Scientist: The surface in question is a patch of helices and loops, part nonpolar and part charged, on a 4-vinyl reductase 4VR domain-containing protein from Halobacteria.

The target sequence is: MSKLNPYEEGVEAKGAAVLSFINGVPAPFRDKARTVLASHGIEDIEPDSWYSQQSYLNAFEHVVEEMGDATLQEIAKSTPENAEWPPDVETPAEALDSIDDAYHMNHRGGDIGYYEVEEHDDRTVIMECKTPYPCDYDKALVKRTAELFSDEVIQLTEVGDQCRADGGEQCRYEVTW

The starting minibinder, of 79 residues, is: DFENFLEILALYKKAIEEDPTEDFYEEVFEEMNEYKEEFLEELEKEGESDEEIEKVVAVFEKYLEKMKAIFELREELNQ

Folding the sequences together gives this model.
Amino acid sequence: MSKLNPYEEGVEAKGAAVLSFINGVPAPFRDKARTVLASHGIEDIEPDSWYSQQSYLNAFEHVVEEMGDATLQEIAKSTPENAEWPPDVETPAEALDSIDDAYHMNHRGGDIGYYEVEEHDDRTVIMECKTPYPCDYDKALVKRTAELFSDEVIQLTEVGDQCRADGGEQCRYEVTW
Amino acid sequence: DFENFLEILALYKKAIEEDPTEDFYEEVFEEMNEYKEEFLEELEKEGESDEEIEKVVAVFEKYLEKMKAIFELREELNQ
């Protein structure tokens, strides 16, 4: 996994997001995840408090290196599974369209990138994702978000000619159901 | 997928191998069962055959038996 760096110095992540990260780690390893966060300066986590995004990214990277890619997938799923969705979100497209607002509500202090819906039709959404978080996290987050609002199997395919994992600026995903 | 399922089961087994407390063993067993049920629900939603589902259950049961044997052996040695 590539080194994770914030887009801007001084950006902070909300404690609710950090707790969601911890809750996505398999239960027997949650105390270890808290210890890793503390080793990077994140302690006494409260939902409405704010923590350095650089510290959070360092801890994120550390946890994934120790626990593996399957744990990264579980962490990414935890975010939409534990989110409070507005009652008027009823479809996968509506849920995907709401990710960016929630993402910005959980960060402050500068540029954090985005999760944007660029186009959609009845059963397809194209997402463009540019964030300092791992591409595999973004993919699992997007896929799981759509799954929560569909009885059908969600397919996610990377499209376009670049990806952040390969040195591009953003990644594009076609989500179909 | 199945590989992620096995990786998570291996993490739970590692947790039992490393932590000697009895309360921890019960927590791990409960979490493993919840994880299995969530995974099976996903397989059913995806339309996996009963045969594939049975293979997943069989693998899970083998892991569970090995972990219970580790726990029981430690209890005997600590008496």

How are changes to it judged?

Colleague: Each variant is compared with the template, the best design so far. All structures and outcomes here come from computation, not from measurements of binding.

Scientist: The first round changes the binder's first helix with N4D. What happens?

Colleague: It is predicted to be neutral. An amide becomes an acid of similar size, but neither the starting design nor the variant can be placed reliably on the target, so there are no contacts to compare. N4 stays.

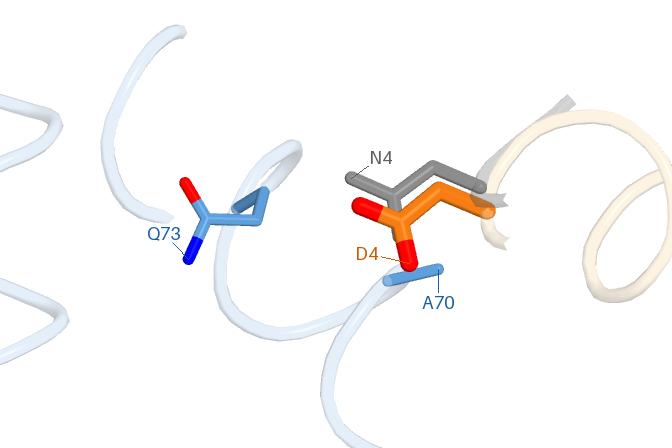
N4D near target A70 and Q73, with the old side chain gray, the new one orange and target residues blue. Each close-up shows one of several predicted models, with close polar atoms joined by dashes; only those that persist from model to model count as bonds in the text.

Scientist: What about I8M, in the same helix?

Colleague: That gives a better predicted binder, which becomes the template. The binder now has a defined position, with M8 resting against target P26 and A70. Methionine is flexible and unbranched, so it may settle onto these small nonpolar residues more easily than isoleucine.

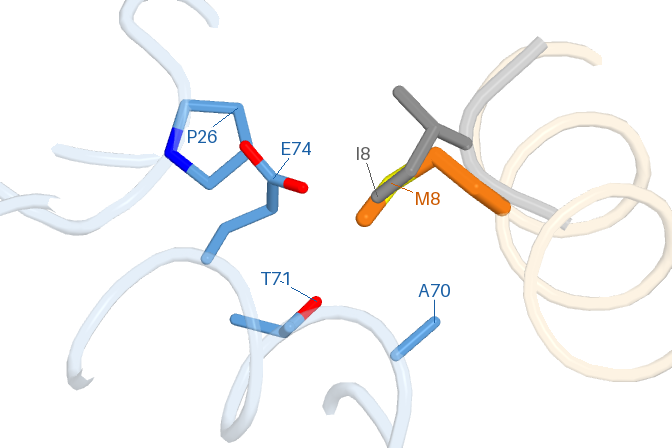
I8M with target P26, A70, T71 and E74.

Scientist: And E7N together with Y12E?

Colleague: The pair is predicted to impair binding and is dropped. In the template, binder E7 lies against target G68 and A70 and hydrogen-bonds to the backbone of D69 and A70, while binder Y12 meets target F29. The variant has no dependable placement. Asparagine may be too short for those bonds, and glutamate is a poor partner for an aromatic ring, but either could be responsible.

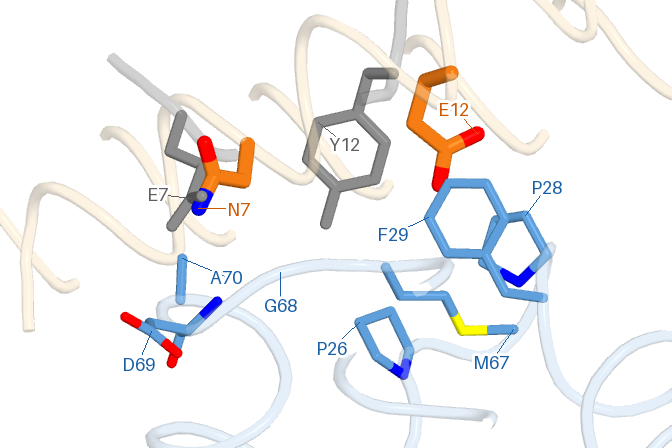
E7N and Y12E overlaid on the earlier design's pose, with target F29, G68, D69 and A70.

Scientist: How do F29V and F39H fare in the binder's second helix?

Colleague: They come out ahead in the prediction, and both are carried forward. Two phenylalanines give way to a smaller and a more polar residue. Neither position touches the target consistently before or after, so the contacts don't explain the gain.

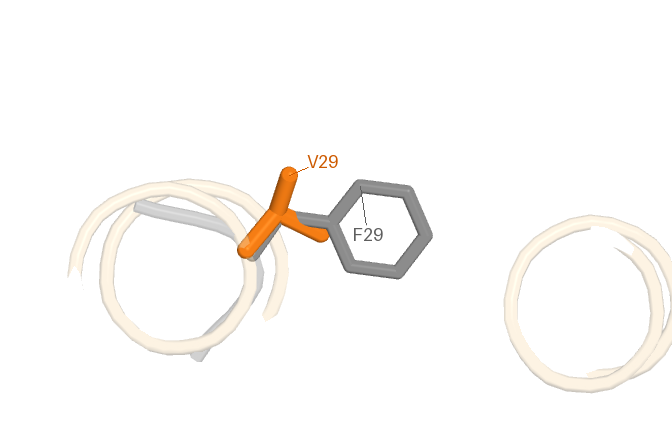
Binder change F29V, with no target residue near enough to draw.

Scientist: What do M8F and E46K do?

Colleague: They are predicted to destabilize the complex greatly. The template has M8 against target P26 and A70, and E46 against target V153, whereas the variant cannot be positioned with confidence. A rigid ring may not fit where methionine does, though the charge reversal could matter too. Neither is kept.

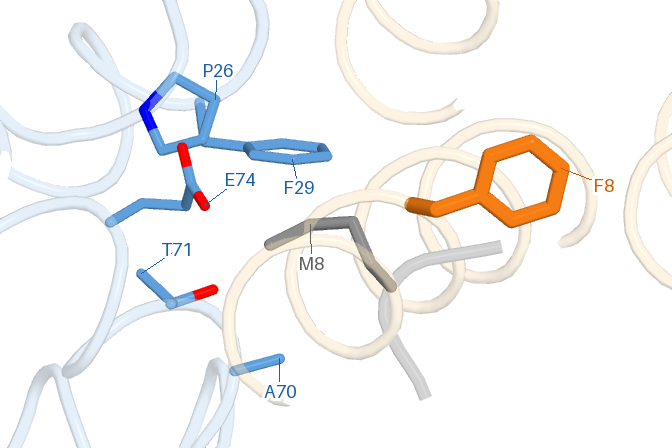
M8F overlaid on the earlier design's pose, with target P26, F29, A70, T71 and E74.

Scientist: Suppose the changes are E7A and E42K?

Colleague: That variant is a poorer predicted binder. Alanine cannot make E7's hydrogen bonds and only grazes target A70, which binder N4 also stops touching. Binder E42 sits near the like-charged target E147, but lysine sits near target K143, apparently trading one repulsion for another. The template stands.

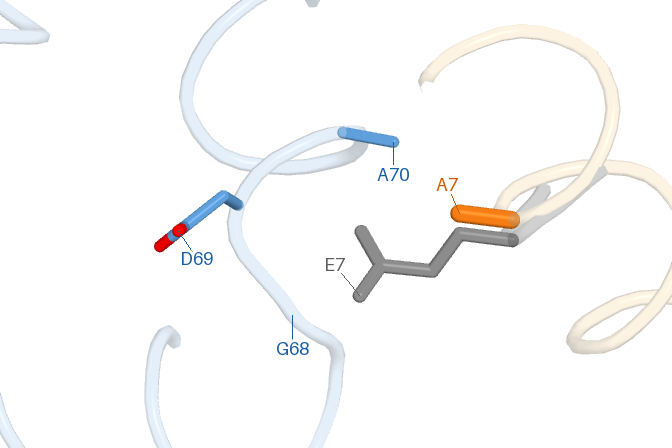
E7A with target G68, D69 and A70.

Scientist: How does the round with V28I and E31S turn out?

Colleague: It is predicted to improve binding, and both changes join the template. Binder V28 touches target P28, and the larger isoleucine reaches target F29 as well. Binder E31 lies against target P26 and P28, while serine keeps only P28. Extra nonpolar contact may help, as may removing a charge beside the prolines, but their effects aren't separated.

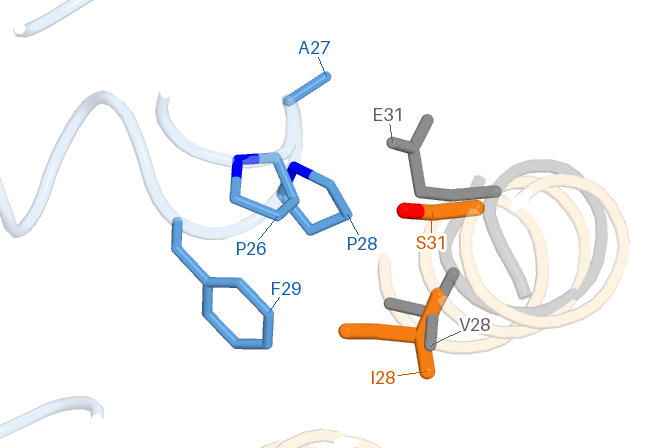
E31S and V28I with target P26, A27, P28 and F29.

Scientist: What about N4D on this template, along with E75V?

Colleague: The prediction is about level, so neither is adopted. Binder N4 rests on target A70, while aspartate only brushes A70 and Q73, which suggests that this contact matters little. Binder position 75, in the third helix, makes no lasting contact either way.

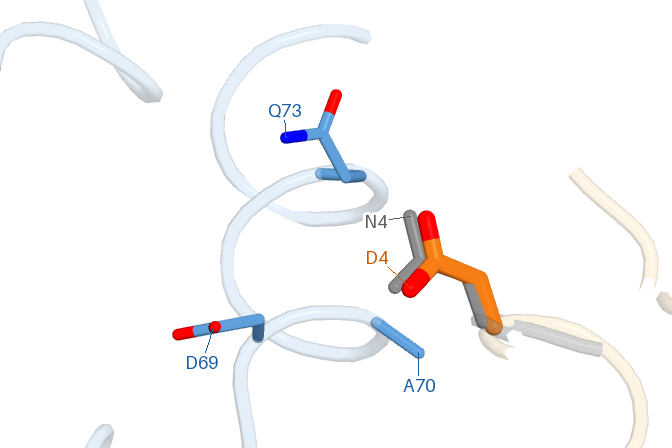
N4D with target D69, A70 and Q73.

Scientist: And I16A with E27L?

Colleague: Together they are predicted to be beneficial, and they make the new template. Binder E27 touches only target P28, while leucine covers target A27 too, although binder I28 loses its contact with target F29. Leucine plausibly suits this nonpolar spot better than an acid. Binder position 16 stays off the interface, but an indirect contribution remains possible.

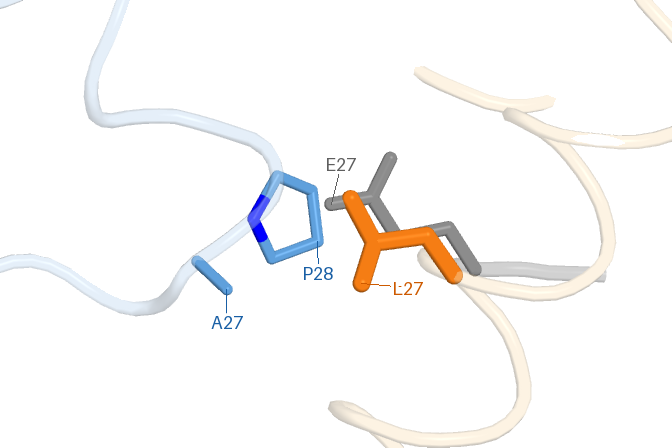
E27L with target A27 and P28.

Scientist: What does K13V do by itself?

Colleague: It is predicted to be strongly deleterious and is discarded. Neither side chain has a persistent target contact, and a new contact between binder Y12 and target P28 doesn't explain the loss. Valine favors helices less than lysine does, so one guess is that it disturbs the first helix.

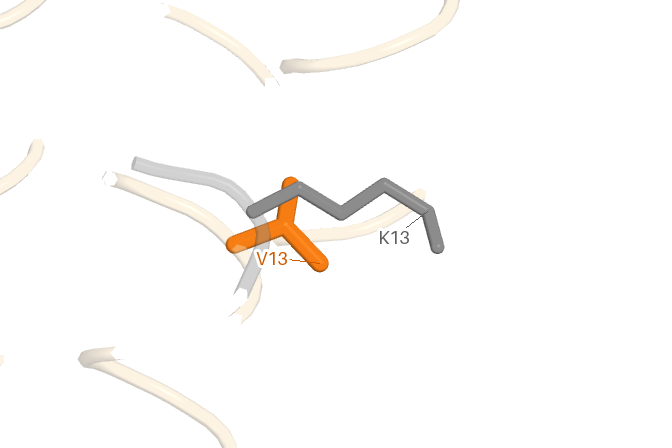
K13V, with no target residue near enough to draw.

Scientist: How about E7H and E38I?

Colleague: They come out behind in the prediction. Histidine loses E7's bonds to the target backbone and scarcely reaches A70. Binder M8 also parts from target T71, and binder A15 from target F29. Isoleucine removes the like-charge pairing of binder E38 with target E74, but any relief seems insufficient, and the template stays.

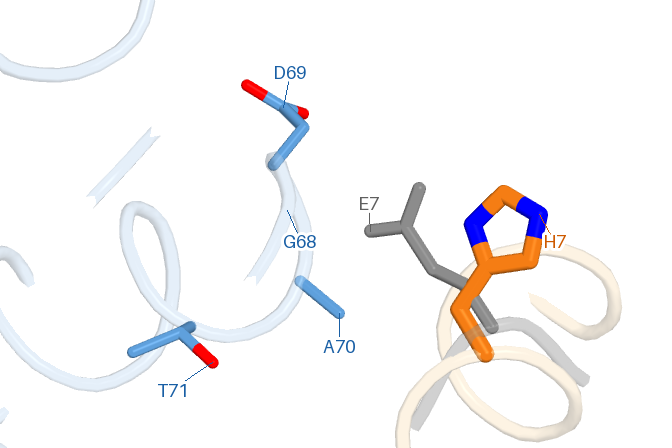
E7H with target G68, D69, A70 and T71.

Scientist: What is the result for E7Q with F24M?

Colleague: It is a poorer predicted binder, so it is set aside. Glutamine skims target G68, D69 and A70 without the hydrogen bonds, while binder M24 meets target P28 just as phenylalanine does. Binder M8 gains target F29 and binder Y12 gains target P28, but binder K14 comes near the like-charged target K32. The missing bonds or that repulsion could contribute.

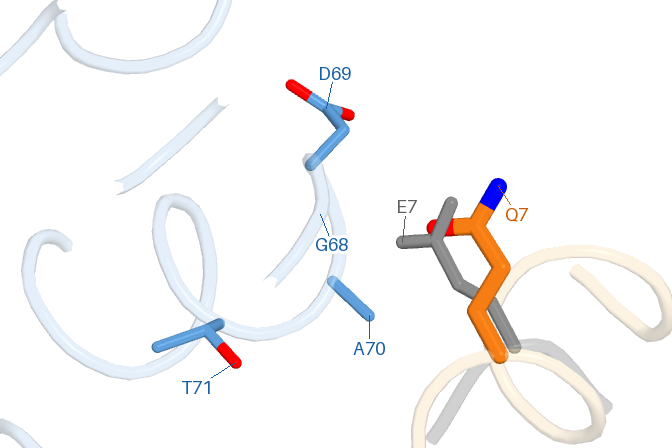
E7Q with target G68, D69, A70 and T71.

Scientist: And E7Q with A15G?

Colleague: This pairing is predicted to be neutral, leaving the template as it is. Here glutamine keeps a hydrogen bond to the backbone of target A70. Glycine has little of alanine's contact with target F29, but binder I28 picks up that ring and binder Y12 reaches target P26. Glutamate is therefore replaceable in this setting, perhaps because some backbone bonding survives.

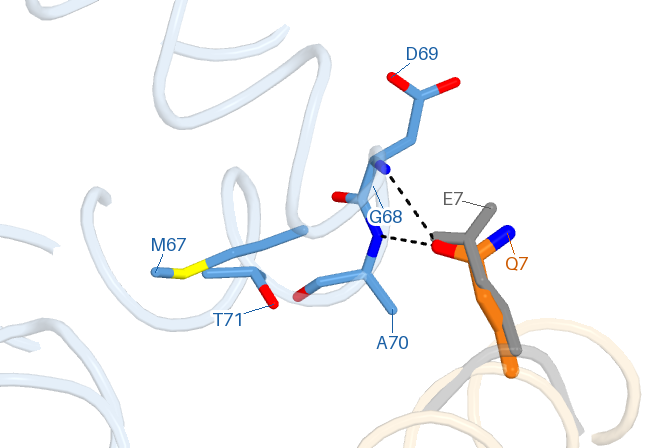
E7Q with target M67, G68, D69, A70 and T71.

Scientist: What happens with L27A alone?

Colleague: It is predicted to impair binding, so leucine stays. Leucine spans target A27 and P28, whereas alanine hardly reaches P28. As a lone change, it suggests that nonpolar bulk here has value beyond simply lacking the original charge.

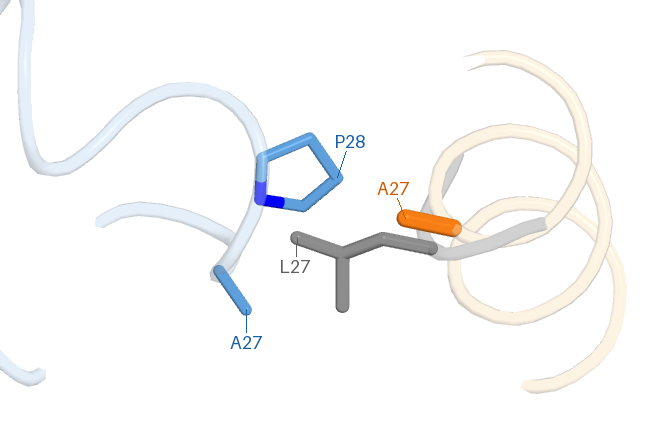
L27A with target A27 and P28.

Scientist: How do E38H and K45Y compare with the template?

Colleague: They come out about even in the prediction and aren't kept. Histidine removes the acid near target E74. Tyrosine retains lysine's contact with target V153 and adds hydrogen bonds to the backbone of target S150 and E152, while binder E42 now lies near the like-charged target E147. Extra hydrogen bonds need not bring a net gain.

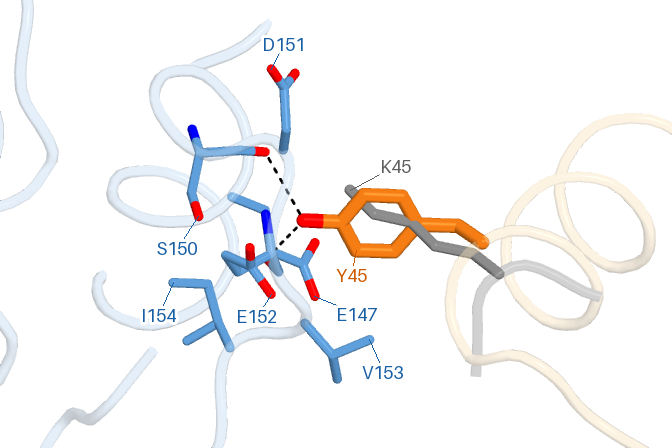
K45Y with target E147, S150, E152 and V153.

Scientist: What about L11A and Y35R?

Colleague: That is a far poorer predicted binder, and it is dropped. Binder L11 touches target F29 and M67, but alanine keeps only F29. Binder E7 also loses its bond to target A70, and binder M8 its contact with target T71. Arginine preserves tyrosine's contact with target E74 and adds a salt bridge to it. Elsewhere, binder E18 pairs with target K32, binder K45 bonds to the backbone of target E152, and binder Y12 meets target P28. Looser packing along the first helix may outweigh these gains, though neither change is tested alone.

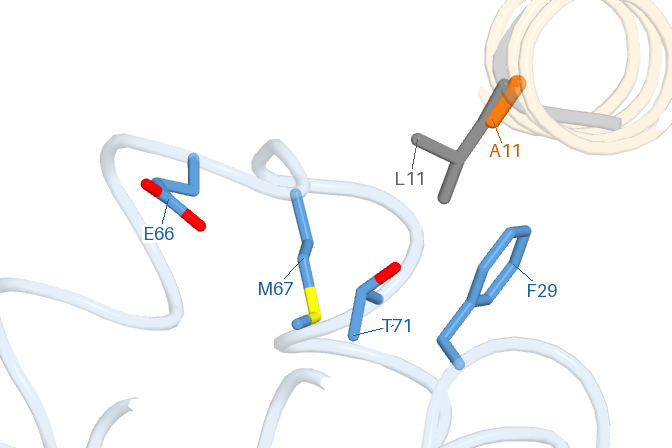
L11A with target F29, E66, M67 and T71.

Scientist: And the round with M8W and L27Y?

Colleague: It is predicted to destabilize the complex severely. In the template, M8 sits on target A70 and T71, and L27 on target A27 and P28. With the aromatic replacements, no reliable binding arrangement emerges. Either ring may be too bulky or rigid for its site.

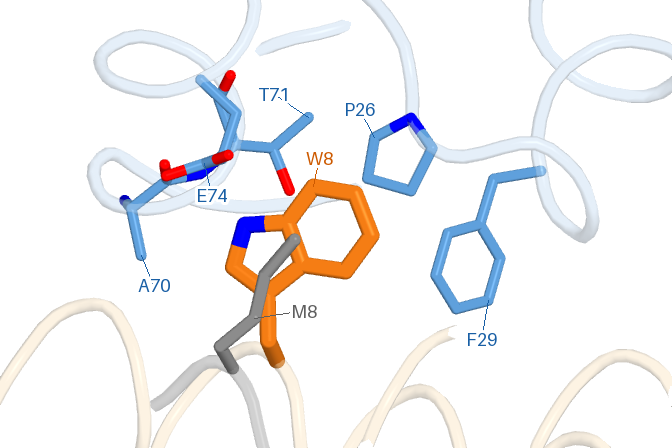
M8W overlaid on the earlier design's pose, with target P26, F29, A70, T71 and E74.

Scientist: Which design is best overall?

Colleague: The template carrying I8M, I16A, E27L, V28I, F29V, E31S and F39H. It is a far better predicted binder than the start, with a confidently modelled interface.

Its sequence is: DFENFLEMLALYKKAAEEDPTEDFYELIVESMNEYKEEHLEELEKEGESDEEIEKVVAVFEKYLEKMKAIFELREELNQ

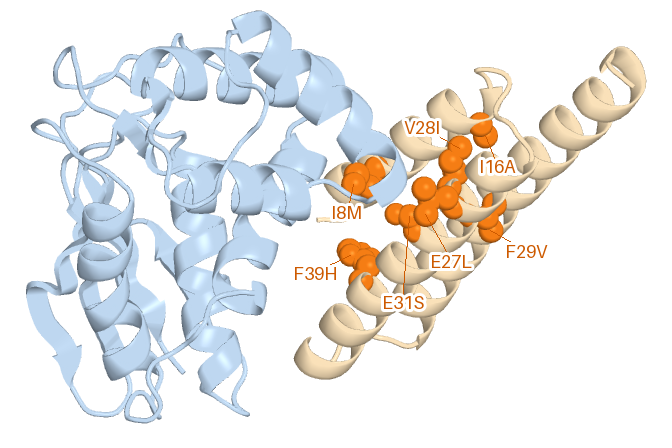
The whole final complex, with the target pale blue, the binder pale orange and side chains that differ from the start as orange spheres.

Scientist: So what does this target want from a binder?

Colleague: The predictions favor nonpolar cover for target A27, P28 and F29. The binder's first helix brings L11, Y12 and A15 to the phenylalanine, with L11 also reaching target M67. Its second helix surrounds the proline with F24, L27, I28 and a small S31, and the leucine there has the most direct support.

Around target G68 to T71, they favor a flexible methionine at binder position 8 and a side chain at position 7 that can bond to the backbone, most dependably glutamate. Further along, binder Y35 rests on target E74 and binder K45 on target V153, while binder E42 and E46 form salt bridges with target K77 and K143, respectively.

The predictions argue against valine at binder position 13, although it lies off the interface, and against alanine at 27. With less certainty, because those changes come in pairs, they also disfavor aromatic rings at 8, asparagine, alanine or histidine at 7, a shortened side chain at 11, and lysine at 42 or 46.